The target is an SRPBCC family protein from the Terrabacteria group.

Target sequence (residues written without a prefix): MLGFHNSEELTVNARPEAVFAIVGDIKGHAELSGSSEVKSLRQVGDGPVGRGTKFEADEEIRVMGRTTKMTAASEVVEYDPPTVVSWTSMPSVPPKPRRIQWWFRLAPDGEGTRVVHECEVDFGPVANVLAKGPYALIRGSAVKQGMKRTLENLRSKVAGS

Starting antibody Fv (heavy chain H:, light chain L:, each numbered sequentially): VH: QVQLQESGPGLVKPSETLSLTCTVSGYSIKSLYRWGWIRQPPGKGLEWIGSILYTGITKYNPSLKTRVTISVDTSKNQFSLKLSSVTAADTAVYYCAREGLYEKKSTGTYTFVLGIWGQGTMVTVSS VL: QSALTQPPSASGSPGQSVTISCTGTSSDGVDYNRLSWYQQHPGKAPKLMIYEVSERLSGVPDRFSGSKSGNTASLTVSGLQAEDEADYYCSSRSSSNLYVFGGGTKLTVL

Predicted starting complex, target first:
């Protein structure tokens, strides 16, 4: 059981390698994000992106009409070009879930790519039961709409290339 | 080898909910393949009902969308169909199916097509 | 009514060729490059034969071929055999992953 889960899907008109060049470039996620919540994003260290690569983000999160500024620490946990990139995030302020995890999953579909964008939030077994309704009501709609816009931004970015 | 098997009541009363389960064996439902439901009224053609990705994303035939729910249970390697407020018009053979990923030889690319089908189960709506 | 129109029946003698058409309208949202053909014998599930207009699934005899012109796709069955007597459906998938099937064509081998 999860405290929150959402998944959005869109087919984009580019090959998986071209799509992955965008979604696998974590530094570009601030520009790609449809929520505008990520204000800046920095890689910790200088190496190529891969499993274990860490990032720091400055974010502004709006909940119930209030804007909260925070930092978030992220770590890449799956990196398998051109099929999957996944990372965890941990906000610097409460509530702090046990896990927030994001994915871009890619598969070829003719001359294009099936792109699935997924988010999971896990607070732990008991807390998930207590948080599921309130999280969906308070935050979940904004997350869902932001994820949809992220995929639209991706589609536009491939078309403009 | 992937196999799909439909199961559920063969008889449903009008106005009630038709409920079917597709059990997937030989392959994990946790994949980017869509898992779908298709029906065929006796003596008539095929009608796509909808599909689901294992993450929970659904796509539904617009003509049925208000009455259809497709869900997935990854722990049981199953996906299901619920069709509410049924009438005699919903009497049909119901198939579950999975997309396959097939090569287009001219380009070397791959594409999704509904290629793997269950045997079908007849559901009759009658009082 | 389906967005893909097929003739309700077709027939031919053993050894002859038969062509089954599948026609959409220009405004139907159907992706004619993703068009597939299925064969269905009585009491059996549909079997995928051809995908992406002209690609034969592994194990499908080369006497089955597909083509298109504009928004009309064609399945041609050459060298007709008794076992080819079946219902044939075209199908496509929109860019938003909505599937549609044609009304079906009953092929009779005389």
């Amino acid at each position: 059981m999860l405290g929150f889960h959402n998944s959005e899907e869109l087919t984009v008109n580019a090959r998986p390698e071209a799509v992955f060049a965008i979604v696998g470039d974590i530094k570009g996620h601030a520009e790609l994000s449809g929520s505008s919540e990520v204000k800046s994003l920095r890689q910790v260290g200088d190496g190529p992106v891969g499993r274990g690569t860490k990032f720091e983000a400055d974010e502004e999160i709006r909940v119930m009409g209030r804007t909260t500024k925070m930092t978030a620490a992220s770590e890449v946990v799956e990196y398998d070009p051109p099929t999957v990139v996944s990372w965890t995030s941990m906000p610097s302020v409460p509530p702090k879930p046990r896990r927030i995890q994001w994915w871009f999953r890619l598969a070829p579909d003719g001359e294009g790519t099936r792109v699935v964008h997924e988010c999971e939030v896990d607070f732990g077994p008991v807390a998930n039961v207590l948080a599921k309704g309130p999280y969906a009501l308070i935050r979940g709609s904004a997350v869902k709409q932001g994820m949809k816009r992220t995929l639209e931004n991706l589609r536009s970015k491939v078309a403009g290339s | 080898q992937v196999q799909l098997q439909e199961s559920g009541p063969g008889l449903v009363k009008p106005s009630e909910t038709l409920s079917l389960t597709c059990t997937v064996s030989g392959y994990s439902i946790k994949s980017l393949y869509r898992w779908g439901w298709i029906r065929q009224p006796p003596g008539k053609g095929l009608e796509w009902i909808g599909s689901i990705l294992y993450t929970g994303i659904t796509k539904y035939n617009p003509s049925l969308k208000t009455r259809v729910t497709i869900s997935v249970d990854t722990s049981k390697n199953q996906f299901s169909l619920k069709l509410s407020s049924v009438t005699a018009a919903d009497t049909a053979v119901y198939y579950c199916a999975r997309e396959g990923l097939y090569e287009k030889k001219s380009t070397g690319t791959y594409t999704f097509v509904l290629g793997i089908w269950g045997q079908g189960t007849m559901v009759t709506v009658s009082s | 009514q389906s967005a893909l129109t097929q003739p309700p029946s077709a027939s031919g003698s053993p050894g002859q060729s038969v062509t089954i058409s599948c026609t959409g309208t220009s405004s139907d949202g159907v992706d004619y490059n993703r068009l597939s053909w299925y064969q269905q014998h009585p009491g059996k599930a549909p079997k995928l034969m051809i995908y992406e207009v002209s690609e034969r699934l592994s194990g499908v005899p080369d006497r089955f071929s597909g083509s298109k012109s504009g928004n009309t796709a064609s399945l041609t069955v050459s060298g007709l055999q008794a076992e080819d007597e079946a219902d044939y459906y075209c199908s496509s998938r929109s860019s938003s992953n909505l599937y549609v099937f044609g009304g079906g064509t009953k092929l009779t081998v005389l």

All structures and outcomes here are computed predictions, not experimental measurements.

## Candidate 1

Incorporating H:Thr55 to Leu, H:Lys59 to Glu and H:Tyr110 to Leu is predicted to reduce affinity sharply. No reliable pose emerges. In CDR-H2, H:Thr55 hydrogen-bonds to Ser7 and rests against Glu118, so leucine may cost a useful hydroxyl. H:Tyr110 lies against Pro108 and pairs backbones with Gly110, while H:Lys59 has no steady contact.

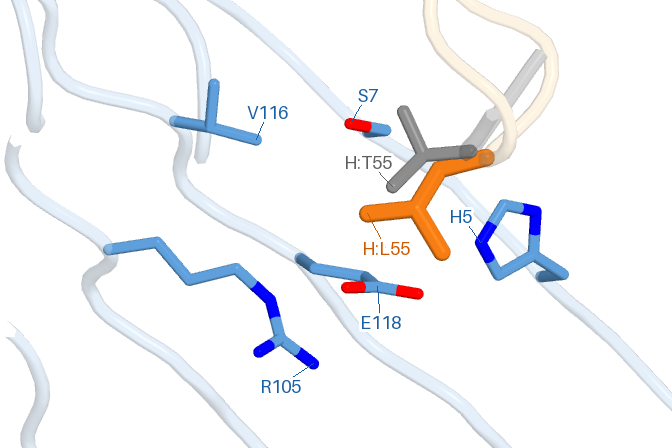
H:Thr55 to Leu near Ser7 and Glu118, overlaid on the earlier pose, with the old side chain gray, the new one orange and target residues blue. The close-ups each come from a single predicted structure, whose polar contacts are dashed; the discussion ignores those that don't recur across predictions.

## Candidate 2

Relative to the best design so far, H:Arg34 to Val, H:Leu53 to Tyr and L:Asn97 to Tyr greatly weaken the predicted association. The binder cannot be placed confidently. Valine cannot replace H:Arg34's salt bridge with Glu9 and is probably too short to reach Arg114. The tyrosines may crowd the site where H:Leu53 grazes Val116 and L:Asn97 hydrogen-bonds to Arg114.

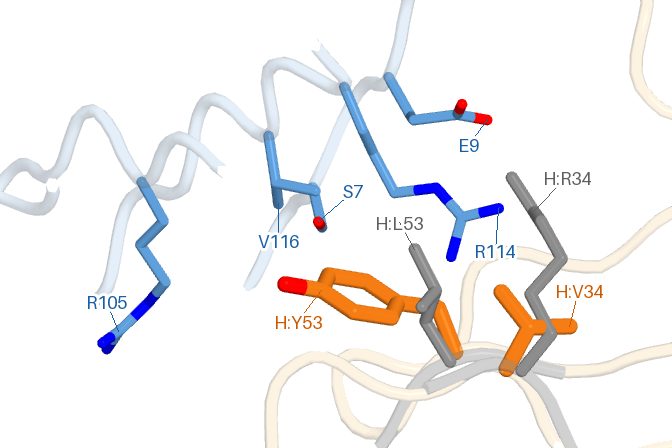
H:Leu53 to Tyr and H:Arg34 to Val near Glu9, Arg114 and Val116, overlaid on the earlier pose.

## Candidate 3

With H:Phe112 to Gly and L:Ser95 to Thr, the binder is predicted to bind far more weakly. Its pose is uncertain. Glycine removes the CDR-H3 ring that sits against Ala107, Asp109 and Arg114. That seems the likelier cause, since L:Ser95 has no stable target contact.

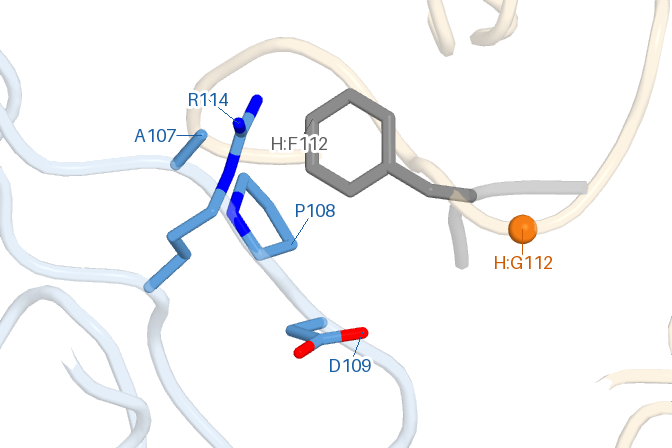
H:Phe112 to Gly beside Ala107, Asp109 and Arg114.

## Candidate 4

The variant with H:Arg34 to Asn, H:Phe112 to Trp and L:Arg34 to Ala is expected to bind much more weakly. No dependable pose is found. Neither replacement for arginine can keep its salt bridge, to Glu9 from the heavy chain or Asp109 from the light, and tryptophan may overfill the phenylalanine's space.

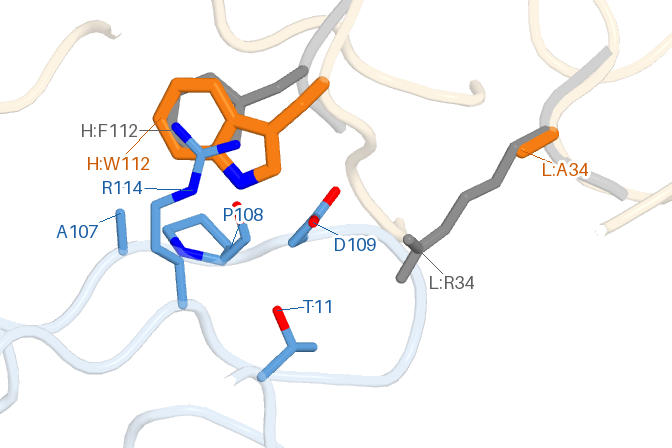
H:Phe112 to Trp and L:Arg34 to Ala near Asp109 and Arg114, overlaid on the earlier pose.

## Candidate 5

In predicted binding, the variant with H:Ile57 to Thr, H:Glu99 to Asp and L:Asn97 to Arg is impaired. H:Thr57 trades packing along Ser7, Glu8 and Glu9 for hydrogen bonds to Ser7. The shorter H:Asp99 loses the salt bridge with Arg114. L:Arg97 gains a hydrogen bond to Thr11 and a salt bridge with Asp109, but puts positive charge beside Arg114, where asparagine made a hydrogen bond. The gains apparently do not cover the losses.

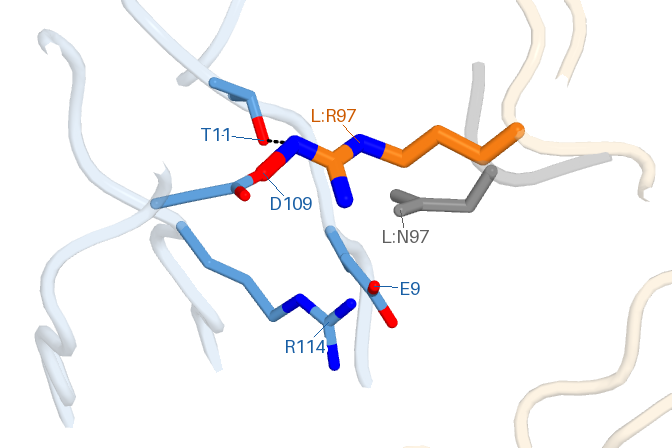
L:Asn97 to Arg among Thr11, Asp109 and Arg114.

## Candidate 6

Incorporating H:Leu53 to Pro, H:Tyr54 to Phe and H:Thr55 to Ser is expected to reduce affinity severely. The complex has no trustworthy pose. H:Tyr54 lies against Arg105 and hydrogen-bonds to it, a bond that phenylalanine's ring cannot make. Serine drops a methyl group near Glu118, and proline may distort CDR-H2.

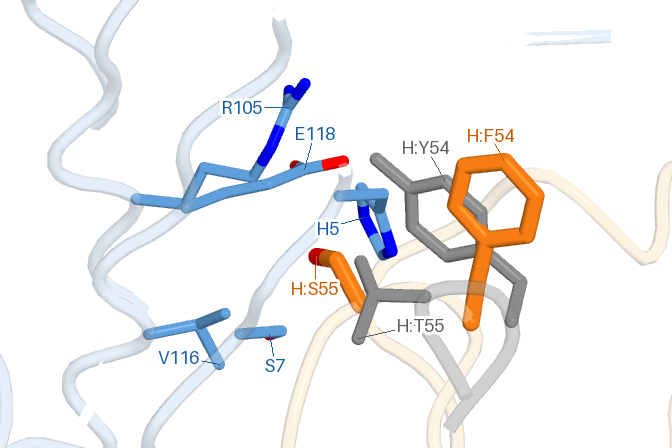
H:Thr55 to Ser and H:Tyr54 to Phe near Ser7, Arg105 and Glu118, overlaid on the earlier pose.

## Candidate 7

Relative to the best design so far, H:Leu32 to Tyr, H:Leu101 to Val and H:Thr107 to Pro greatly weaken the modelled association. Placement becomes unreliable. In CDR-H1, H:Leu32 nestles among Arg105, Leu106, Ala107 and Val116, where tyrosine may not fit. Valine could also lose H:Leu101's contact with Pro108, and proline restricts CDR-H3 where H:Thr107 only brushes Glu111.

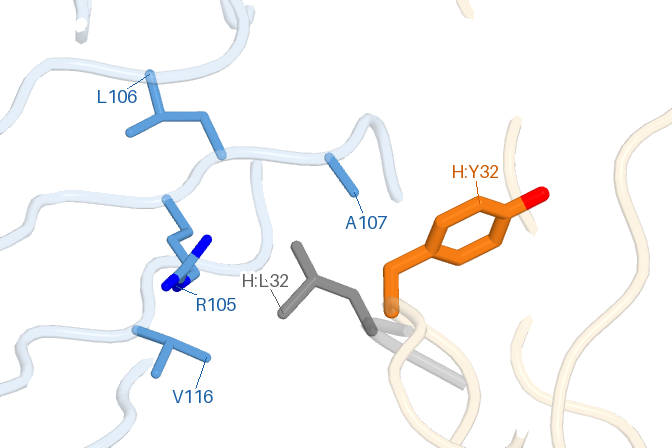
H:Leu32 to Tyr near Arg105, Leu106, Ala107 and Val116, overlaid on the earlier pose.

## Candidate 8

With H:Arg34 to Tyr, H:Tyr102 to Phe and L:Asp31 to Asn, the binder is predicted to bind more strongly. H:Tyr34 replaces the salt bridge to Glu9 with a hydrogen bond and still packs against Arg114. It plausibly helps by reaching both without putting like charges together, whereas valine and asparagine may fall short. The other positions have no steady contact before or after, though an indirect role remains possible. All three substitutions carry forward.

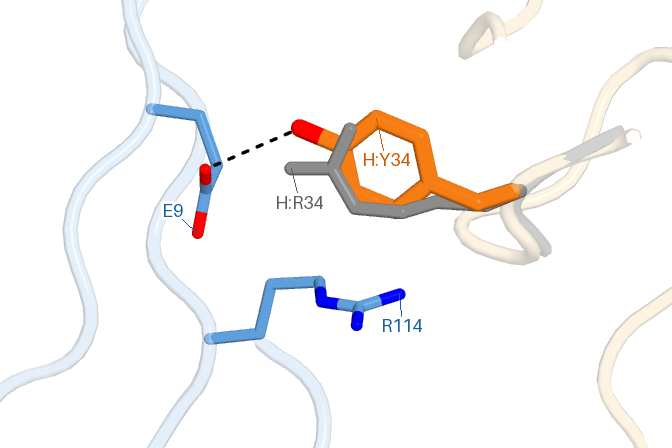
H:Arg34 to Tyr beside Glu9 and Arg114.

## Candidate 9

The variant with H:Tyr54 to Phe, H:Phe112 to Leu and L:Ser95 to Ile is predicted to show far weaker binding than the best design so far. Its position is unresolved. The hydroxyl that bonds to Arg105 is again removed, and leucine may fit Ala107, Asp109 and Arg114 less well than a flat ring. L:Ser95 only skims Thr11.

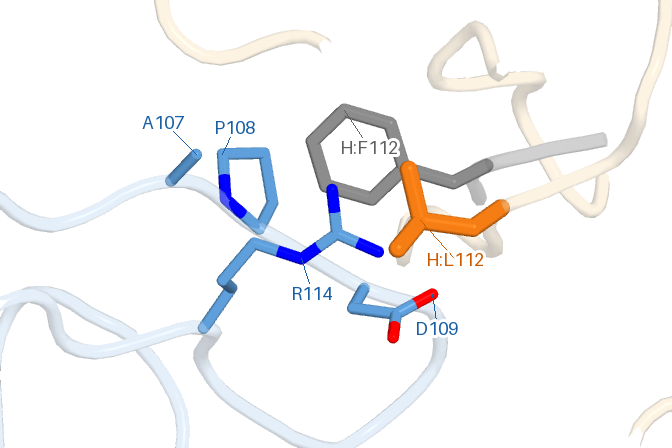
H:Phe112 to Leu near Ala107, Asp109 and Arg114, overlaid on the earlier pose.

## Candidate 10

In predicted binding, the variant with H:Thr109 to Ser, H:Val113 to Ala and L:Ser94 to Asn is essentially unchanged. H:Ser109 exchanges packing on Gly110 for a hydrogen bond to its backbone, and H:Tyr110 adds a backbone bond with Asp109, apparently for no net gain. The other positions make no lasting contact either way. None of these substitutions is kept.

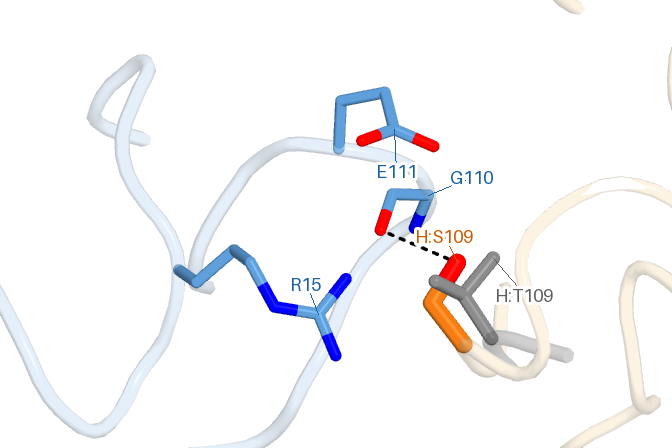
H:Thr109 to Ser beside Arg15, Gly110 and Glu111.

## Candidate 11

Incorporating H:Tyr54 to Ile, H:Ile57 to Asn and L:Arg93 to Lys is predicted to reduce affinity. H:Ile54 loses the bond to Arg105, and H:Asn57 keeps Ser7 but leaves Glu8 and Glu9. H:Leu32 also slips off Leu106 and Ala107. Lysine preserves the salt bridge with Asp109, so the heavy-chain losses are the likelier explanation.

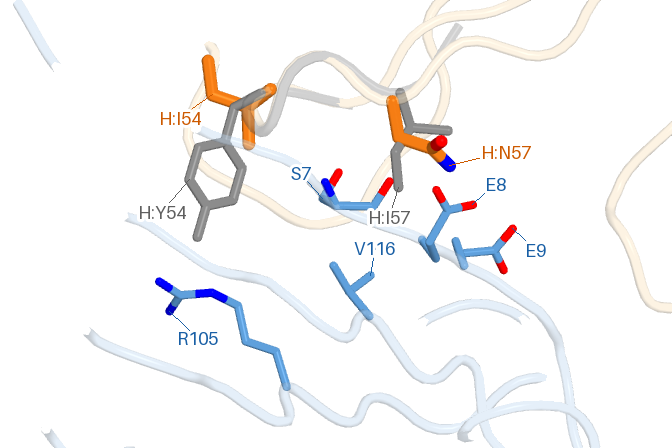
H:Ile57 to Asn and H:Tyr54 to Ile near Ser7, Glu8, Glu9 and Arg105.

## Candidate 12

Relative to the best design so far, H:Tyr54 to Glu, H:Leu101 to Ala and H:Phe112 to Tyr drastically weaken the computed association. No convincing pose shows whether glutamate can pair with Arg105. H:Leu101 now only grazes Pro108, while an added hydroxyl at H:112 may be hard to accommodate among Ala107, Asp109 and Arg114.

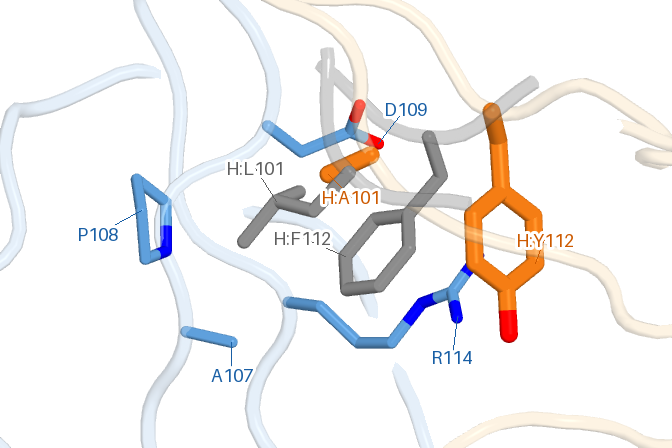
H:Phe112 to Tyr and H:Leu101 to Ala near Pro108, Asp109 and Arg114, overlaid on the earlier pose.

## Candidate 13

With H:Tyr54 to Leu, H:Tyr110 to Gln and L:Asn97 to Ala, the binder is expected to bind far more weakly. The model settles on no clear pose. Leucine and alanine cannot supply the side-chain hydrogen bonds from H:Tyr54 to Arg105 or from L:Asn97 to Glu9 and Arg114. Glutamine could in principle keep the backbone pairing with Gly110.

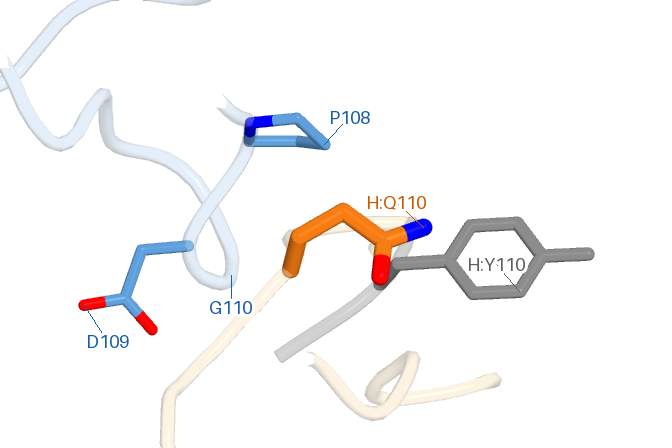
H:Tyr110 to Gln near Pro108 and Gly110, overlaid on the earlier pose.

## Candidate 14

The variant with H:Tyr33 to Asp and H:Thr111 to Ser is predicted to bind more strongly than the best design so far. H:Ser111 hydrogen-bonds to the Gly110 backbone, where threonine bonded to Asp109, and H:33 remains at the fringe of Arg114. L:Arg34 gains packing on Asp109, but L:Asn97 loses its hydrogen bonds, so the contacts do not clearly explain the improvement. Both substitutions carry forward.

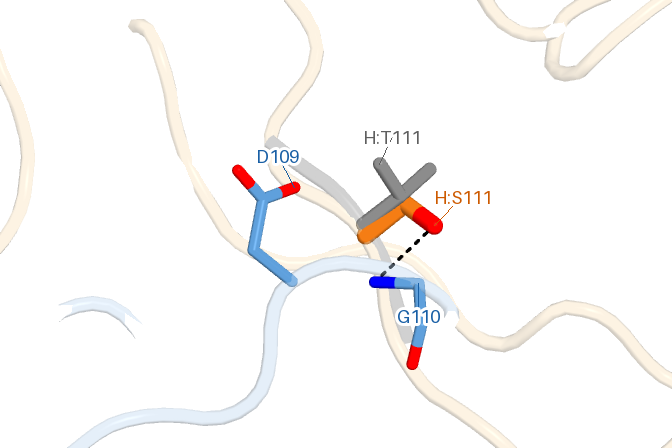
H:Thr111 to Ser beside Asp109 and Gly110.

## Candidate 15

In predicted binding, the variant with H:Asp33 to Gly, H:Thr109 to Tyr and H:Tyr110 to Met is improved. H:Tyr109 lies against Arg15, Gly110 and Glu111, which threonine only brushed, and this broader coverage may account for the gain. H:Met110 retains the Pro108 contact and backbone pairing with Gly110, while H:Gly33 stays marginal to Arg114. L:Asn97 regains its bonds to Glu9 and Arg114. All three substitutions are kept.

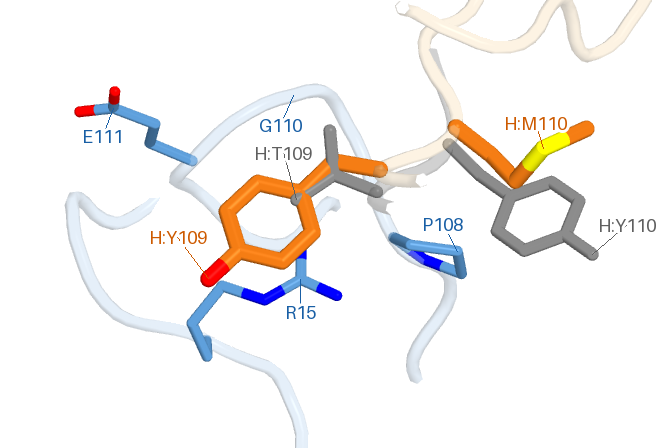
H:Thr109 to Tyr and H:Tyr110 to Met beside Arg15, Pro108, Gly110 and Glu111.

## Overall design and target preferences

Candidate 15 is the best overall, with a confidently modelled interface and far stronger predicted binding than the start.

Final sequence: VH: QVQLQESGPGLVKPSETLSLTCTVSGYSIKSLGYWGWIRQPPGKGLEWIGSILYTGITKYNPSLKTRVTISVDTSKNQFSLKLSSVTAADTAVYYCAREGLFEKKSTGYMSFVLGIWGQGTMVTVSS VL: QSALTQPPSASGSPGQSVTISCTGTSSDGVNYNRLSWYQQHPGKAPKLMIYEVSERLSGVPDRFSGSKSGNTASLTVSGLQAEDEADYYCSSRSSSNLYVFGGGTKLTVL

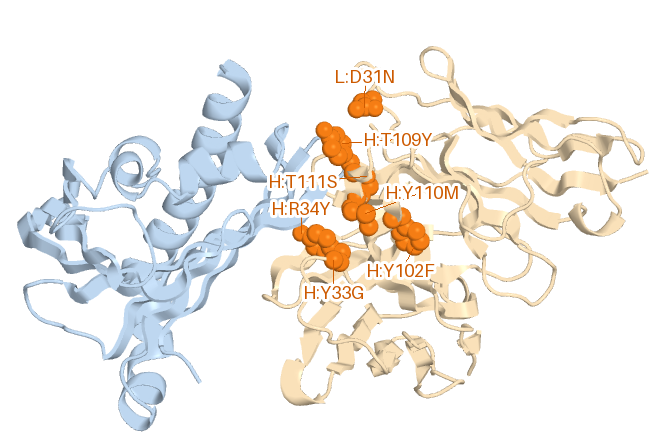
The final complex, with the target pale blue, the binder pale orange and side chains that differ from the start as orange spheres.

Substitutions always come in groups, so individual preferences are inferences. On the target's strands, the predictions favor leucine at H:32 against Arg105 to Ala107 and Val116, threonine at H:55 for Ser7, and isoleucine at H:57 along Ser7 to Glu9. Glu9 and Arg114 suit a long, neutral hydrogen-bonder such as H:Tyr34, supported by L:Asn97 and by salt bridges from H:Lys59 and H:Glu99 respectively.

Asp109 favors positive partners at L:34 and L:93, with H:Phe112 packed alongside. The neighboring loop favors an aromatic side chain at H:109 and backbone-directed hydrogen bonds from H:Met110 and H:Ser111 to Gly110.

The predictions argue against shortening H:Glu99, putting small polar residues at H:57, or adding positive charge beside Arg114. They also discourage replacing H:Phe112 or H:Tyr54: every candidate that does so fares worse, although H:Tyr54 has no steady contact in the final model.